The starting design is a helical minibinder of 63 residues, and the modelling finds no reliable way for it to sit on its target, the ECF RNA polymerase sigma factor SigM from Bacilli. All structures and binding effects here are computed predictions, with no experimental measurements behind them.

Target sequence: MDLEQIYVMYFNDLYRYLFSLTRNHAETEDLLQETFIKAHIALLANDIDEIKPWLFKVGYYTFIDRTRKEKRYVITDKFTQKDFNTPENIVTENNSYEELLGYLDKINPMEKQAILLCDVHDCTYEQAANILNIKLNTLKSHVSRGRKKLRKMLTKEEG

Starting binder sequence: SLAAEIRRRTREFLNNPDATPEEVAAFLRSIDRLVKENNGDSPEIKRLVTLYKFVIFILAHPQ

Structure prediction before any mutation:
């Protein structure tokens, strides 16, 4: 499978996932492009068995690495010369997704990511654990605790 | 209002953590029917229904 096929197949799903991390369209576009650049380089060097979870892992750790270093703005000139179709349609048509993220932002970040990967992005528990680099049982605990907290928030009556 | 009824029914449904896949599907169909019967084409109602479909899918996933 070549890079163009991977892009067409996973662009929308990866965009939504990366937006859950950045909560910012411009940062998501930057992160998405860096992720696909890394995917291109990796595909030249290796065969990759499970493209989707691998792609999500690259995106996740690219975000984490940026957050730790707080080095950004080096890529700005690359984006200003390309007129991408803005993916605002993806997120605007999913204002419900942003509202869901508002609830998930209130629980433990690892619980949020576990629920998003498993329940929204169709990763198996094993794939999600690999993406987040945690043990399978830890991932299952995050999902269980996160779901319980989400249910409590949504079944609570206003007094 | 239609939005308030959707919220009420969804909250009541979510109090049952043991819902079967068949019960989930039946509930979602009942919400779609409620929206259709009340001409609920508004963007607000569509957003609310889509949100609750996400939530029900998340919470009804098997352990």
């Amino acid at each position: 499978m070549d890079l163009e096929q991977i892009y067409v197949m996973y662009f929308n799903d990866l965009y939504r996932y990366l937006f859950s991390l950045t909560r910012n369209h411009a940062e998501t576009e930057d992160l998405l492009q860096e992720t696909f650049i890394k995917a291109h380089i990796a595909l030249l060097a290796n065969d990759i068995d499970e493209i989707k979870p691998w792609l999500f892992k690259v995106g996740y750790y690219t975000f984490i690495d940026r957050t730790r270093k707080e080095k950004r703005y080096v890529i700005t000139d690359k984006f200003t010369q390309k007129d991408f179709n803005t993916p605002e349609n993806i997120v605007t048509e999913n204002n419900s997704y942003e509202e869901l993220l508002g609830y998930l932002d209130k629980i433990n970040p690892m619980e949020k990511q576990a629920i998003l990967l498993c329940d929204v992005h169709d990763c198996t528990y094993e794939q999600a654990a690999n993406i987040l680099n945690i043990k399978l049982n830890t991932l299952k605990s995050h999902v269980s605790r996160g779901r319980k907290k989400l249910r409590k928030m949504l079944t609570k009556e206003e007094g | 209002s239609l939005a308030a009824e959707i919220r009420r029914r969804t909250r009541e449904f979510l109090n049952n953590p043991d819902a079967t896949p068949e019960e989930v599907a039946a509930f979602l169909r009942s919400i779609d029917r409620l929206v259709k019967e009340n001409n609920g084409d508004s963007p607000e109602i569509k957003r609310l229904v889509t949100l609750y479909k996400f939530v029900i899918f998340i919470l009804a996933h098997p352990q």

Each trial makes one change to the incumbent, the best binder so far, and is judged against it.

## Trial 1: A60Y

What does A60Y, in the binder's third helix, do?

Prediction: A60Y is computed to be highly favorable. The design now has a defined pose, with the tyrosine hydrogen bonding to target R151. This bond, which an alanine side chain cannot make, may help fix the helix in place. The variant becomes the incumbent.

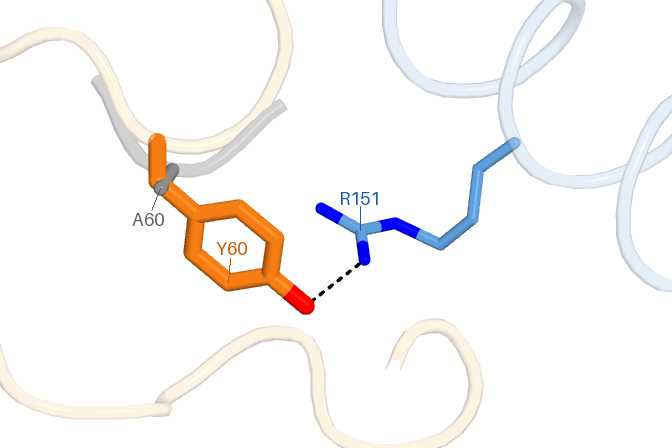
A60Y beside target R151, with the old side chain gray, the new one orange and target residues blue. Each close-up shows one of several predicted models, with close polar atoms joined by dashes; the description keeps to bonds found in a majority of the models.

## Trial 2: I58R

How does I58R, also in the third helix, fare?

Prediction: With I58R, predicted binding is far weaker. The isoleucine nestles against target L100, I115, D119, V120 and L150, while its backbone hydrogen bonds to target R147. With arginine the binder has no dependable placement, probably because a long, charged side chain suits this largely hydrophobic pocket poorly. I58 stays.

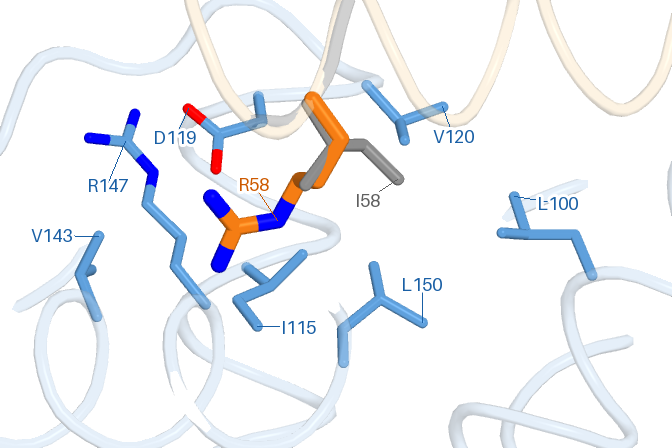
I58R laid onto the incumbent's pose, among target L100, I115, D119, V120, R147 and L150.

## Trial 3: F54M

What follows from F54M, one helical turn earlier?

Prediction: F54M is predicted to boost binding. Methionine keeps the phenylalanine's contacts with target S96, Y97 and L100 and also reaches target E93. Its flexible chain may follow this helical surface better than a rigid ring. The incumbent now carries F54M/A60Y.

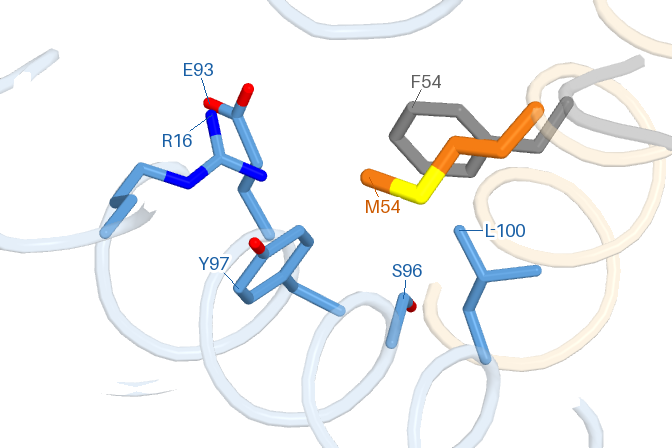
F54M with target R16, E93, S96, Y97 and L100.

## Trial 4: L51F

Does L51F, in the third helix, alter binding?

Prediction: L51F leaves predicted binding about the same. Leucine lies against target E99 and L100, and phenylalanine additionally meets target S96, Y103 and L154. The wider footprint brings no clear benefit, so the incumbent stands.

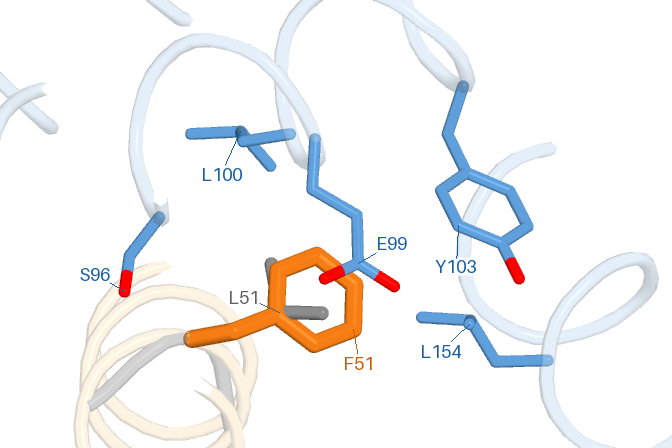
L51F with target S96, E99, L100, Y103 and L154.

## Trial 5: V55A

What happens with V55A, midway along the third helix?

Prediction: V55A is computed to be roughly neutral. Valine rests on target L154, which alanine only grazes, suggesting that this contact matters little. Elsewhere, binder H61 gains contact with target D119, and binder N15 parts from target T155. V55 is retained.

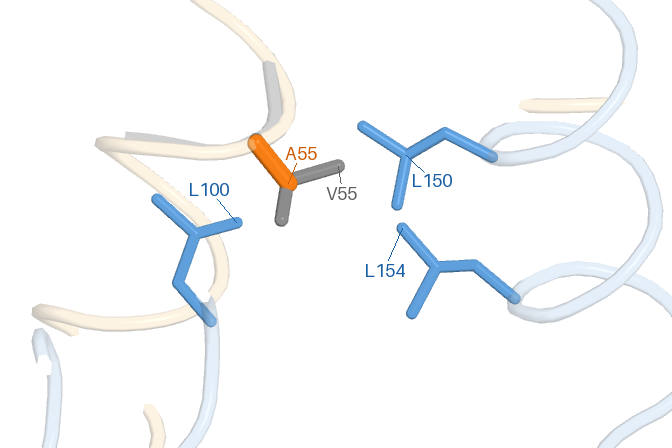
V55A with target L100, L150 and L154.

## Trial 6: L14Y

How does the binder respond to L14Y in its first helix?

Prediction: L14Y is predicted to diminish binding sharply. Both residues touch target L154 and hydrogen bond through their backbone to target R151. Binder N15 loses target T155, but that also happens with the neutral V55A, so the contacts do not explain the drop. The ring may be too bulky here. L14 stays.

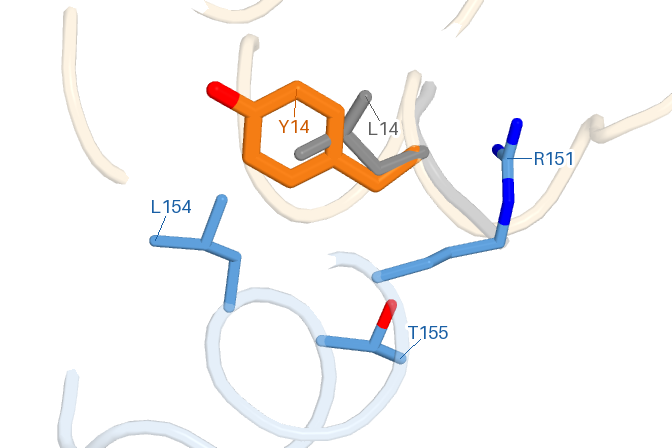
L14Y with target R151, L154 and T155.

## Trial 7: S30E

What is the effect of S30E in the second helix?

Prediction: Predicted binding is essentially unchanged by S30E. Neither residue has a lasting contact with the target, which probably explains why the charge is tolerated. Binder R11 gains a hydrogen bond to the backbone of target K156, but the incumbent holds.

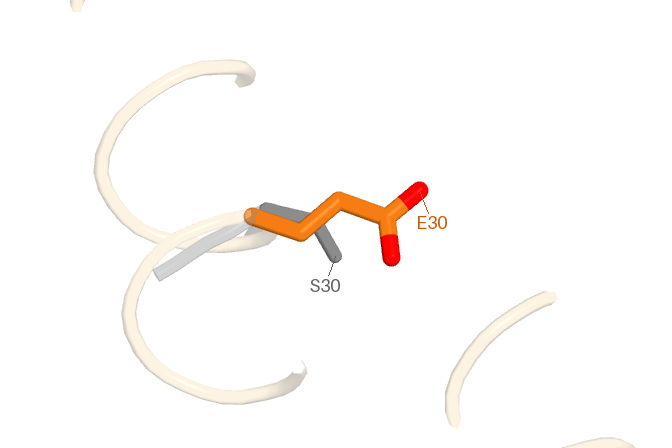
S30E, with no target residue near enough to draw.

## Trial 8: L59M

How does L59M, late in the third helix, compare?

Prediction: L59M is computed to be unfavorable. Both side chains lie against target R147, L150 and R151, so the contacts alone give no reason. Branched leucine may fit more snugly between the target's leucine and the nonpolar stems of its arginines. The change is dropped.

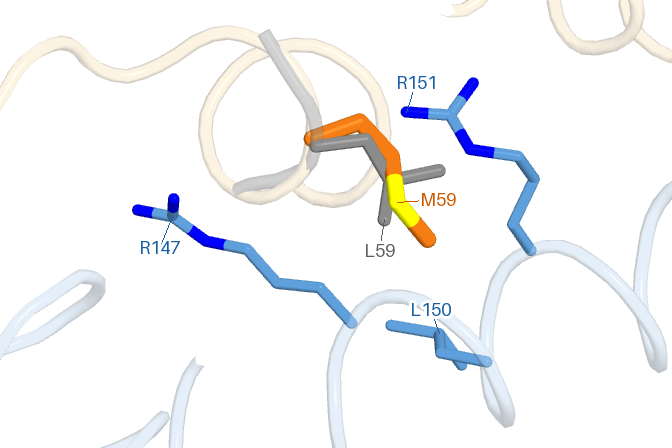
L59M with target R147, L150 and R151.

## Trial 9: K46Q

What does K46Q do early in the third helix?

Prediction: K46Q has little effect on predicted binding. Lysine forms a salt bridge with target E88, whereas glutamine finds no regular partner. The bridge appears dispensable, as charge pairs exposed to water often are. The incumbent remains.

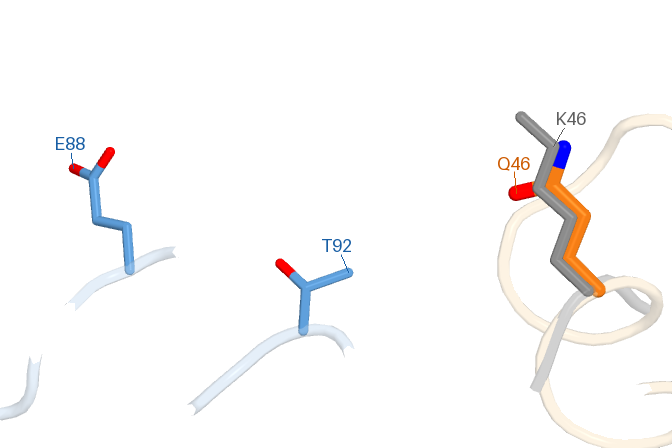
K46Q with target E88 and T92.

## Trial 10: P17E

Does P17E, in the loop after the first helix, shift binding?

Prediction: P17E is computed to be about neutral. Like proline, glutamate leans on target R151, and it forms no salt bridge despite their opposite charges. Binder N15 loses contact with target T155. The change is not carried forward.

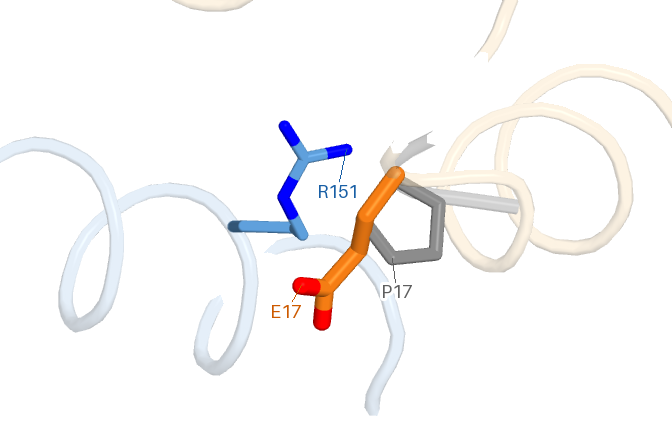
P17E beside target R151.

## Trial 11: L59Q

What comes of L59Q in the third helix?

Prediction: Predicted binding is much weaker with L59Q. Glutamine still touches target R147 and R151, and adds hydrogen bonds to R151 and the backbone of R147, but it loses leucine's contact with target L150. The polar bonds apparently cannot repay the lost hydrophobic packing. L59 stays.

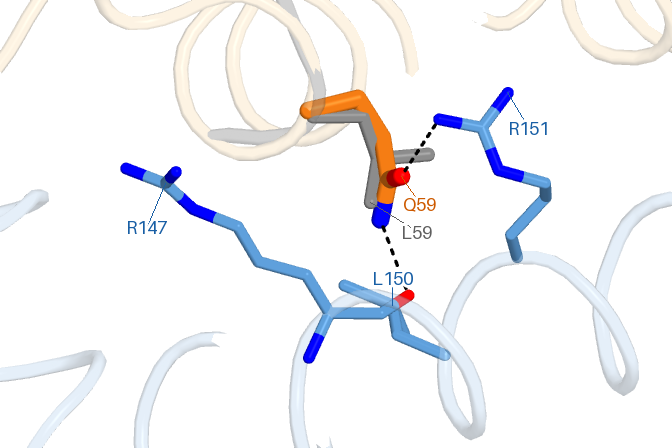
L59Q with target R147, L150 and R151.

## Trial 12: I58F

How does I58F in the third helix turn out?

Prediction: I58F is computed to be strongly unfavorable. Phenylalanine keeps target L100, D119 and V120 and the backbone bond to target R147, but loses target I115 and L150. Binder M54 also loses target Y97, and target L150 trades binder L59 for V55. The ring seems to unsettle the surrounding packing, suggesting that shape matters here as well as hydrophobicity. The incumbent stands.

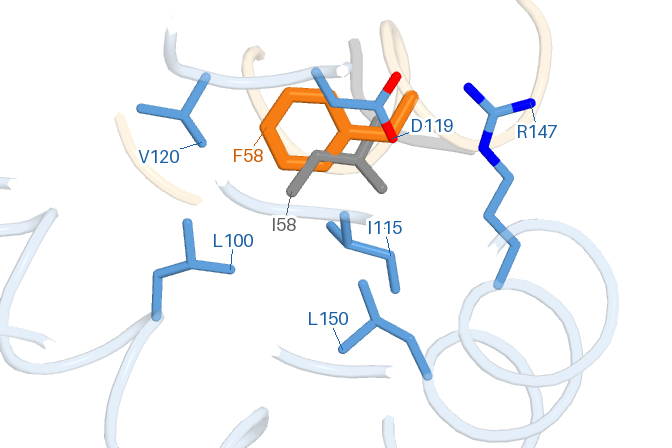
I58F with target L100, I115, D119, V120, R147 and L150.

## Trial 13: L14F

What does L14F do in the first helix?

Prediction: L14F is predicted to diminish binding. Phenylalanine preserves the backbone bond to target R151 and the contact with target L154. It also reaches target T155, which binder N15 loses. Together with L14Y, this suggests that rings fit poorly here and that tyrosine's hydroxyl adds a further cost. L14 is kept.

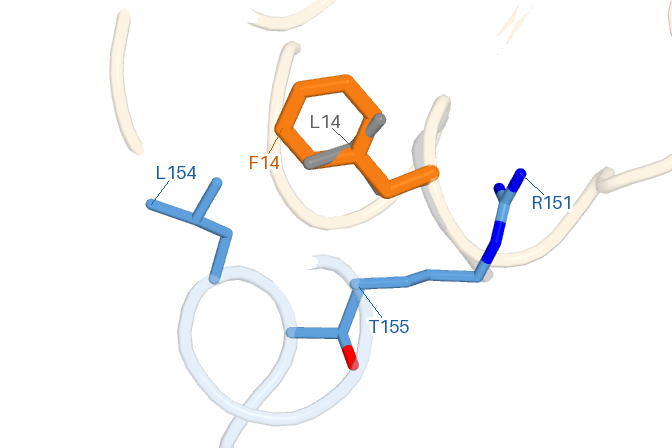
L14F with target R151, L154 and T155.

## Trial 14: R8K

How does R8K, earlier in that helix, fare?

Prediction: R8K leaves predicted binding much as it is. Neither side chain engages the target consistently, and the positive charge is conserved, so the interface probably sees little difference. The incumbent holds.

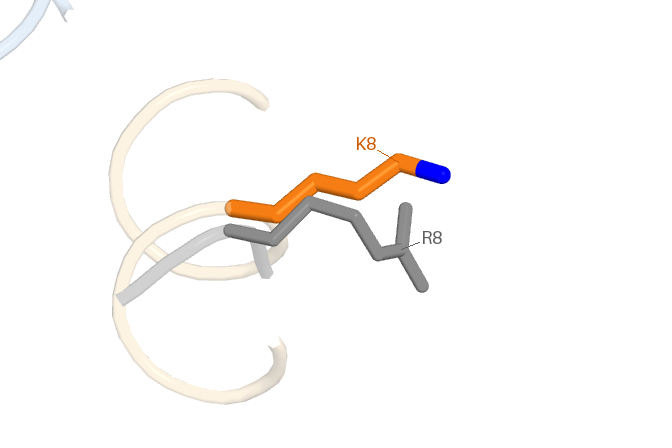
R8K, with no target residue close enough to show.

## Trial 15: R11D

What happens with R11D, one turn further along?

Prediction: Predicted binding is weaker with R11D. Arginine touches target T155 and hydrogen bonds to the backbone of target E157. Aspartate keeps T155 but turns to target K156, touching it and bonding to its backbone. Binder H61 gains target D119, while binder N15 loses target T155. A short, negative side chain may be ill suited to the acidic end of this target sequence. R11 stays.

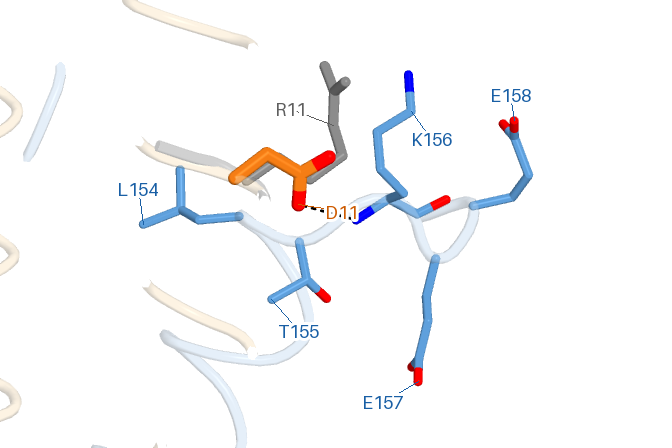
R11D with target L154, T155, K156, E157 and E158.

## Trial 16: F57K

What is the effect of F57K in the third helix?

Prediction: With F57K, predicted binding is stronger. Phenylalanine only brushes target D119, whereas lysine forms a salt bridge with target D122 and a hydrogen bond to the backbone of target V120. Binder H61 also gains contact with target D119 and a hydrogen bond to D122. A positive charge likely complements this acidic patch, and the variant becomes the incumbent.

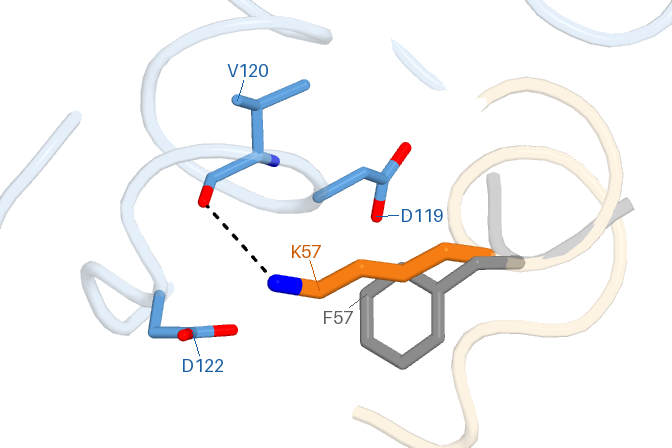
F57K with target D119, V120 and D122.

## The resulting design

The best design overall is F54M/F57K/A60Y. It has a confidently modelled interface and far stronger predicted binding than the start.

Final binder sequence: SLAAEIRRRTREFLNNPDATPEEVAAFLRSIDRLVKENNGDSPEIKRLVTLYKMVIKILYHPQ

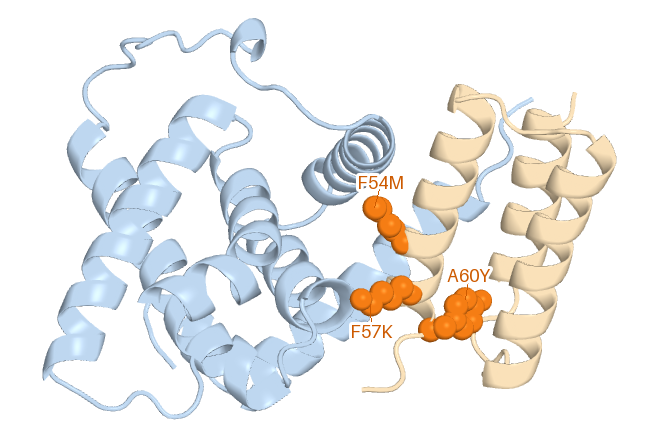
The whole final complex, with the target pale blue, the binder pale orange and the F54M/F57K/A60Y side chains as orange spheres.

## What SigM wants from a binder

The predictions favor an interface carried by the binder's third helix, with support from its first. At the center they favor aliphatic side chains: binder I58 in the pocket lined by target L100, I115, V120 and L150, binder L59 against target L150, and flexible binder M54 along target E93 to L100. From the first helix, binder L14 covers target L154.

Around that center they favor matched polar groups: binder Y60 bonding to target R151, positive binder K57 paired with target D122, and arginine over aspartate at binder position 11. Binder positions 8, 17, 30, 46, 51 and 55 each tolerate the one change tried, without clear gain.

In the binder, the predictions argue against aromatic rings at 14 and 58, arginine at 58, and methionine or glutamine at 59. At these positions they favor a compact, branched hydrophobic side chain, even where an alternative offers new hydrogen bonds.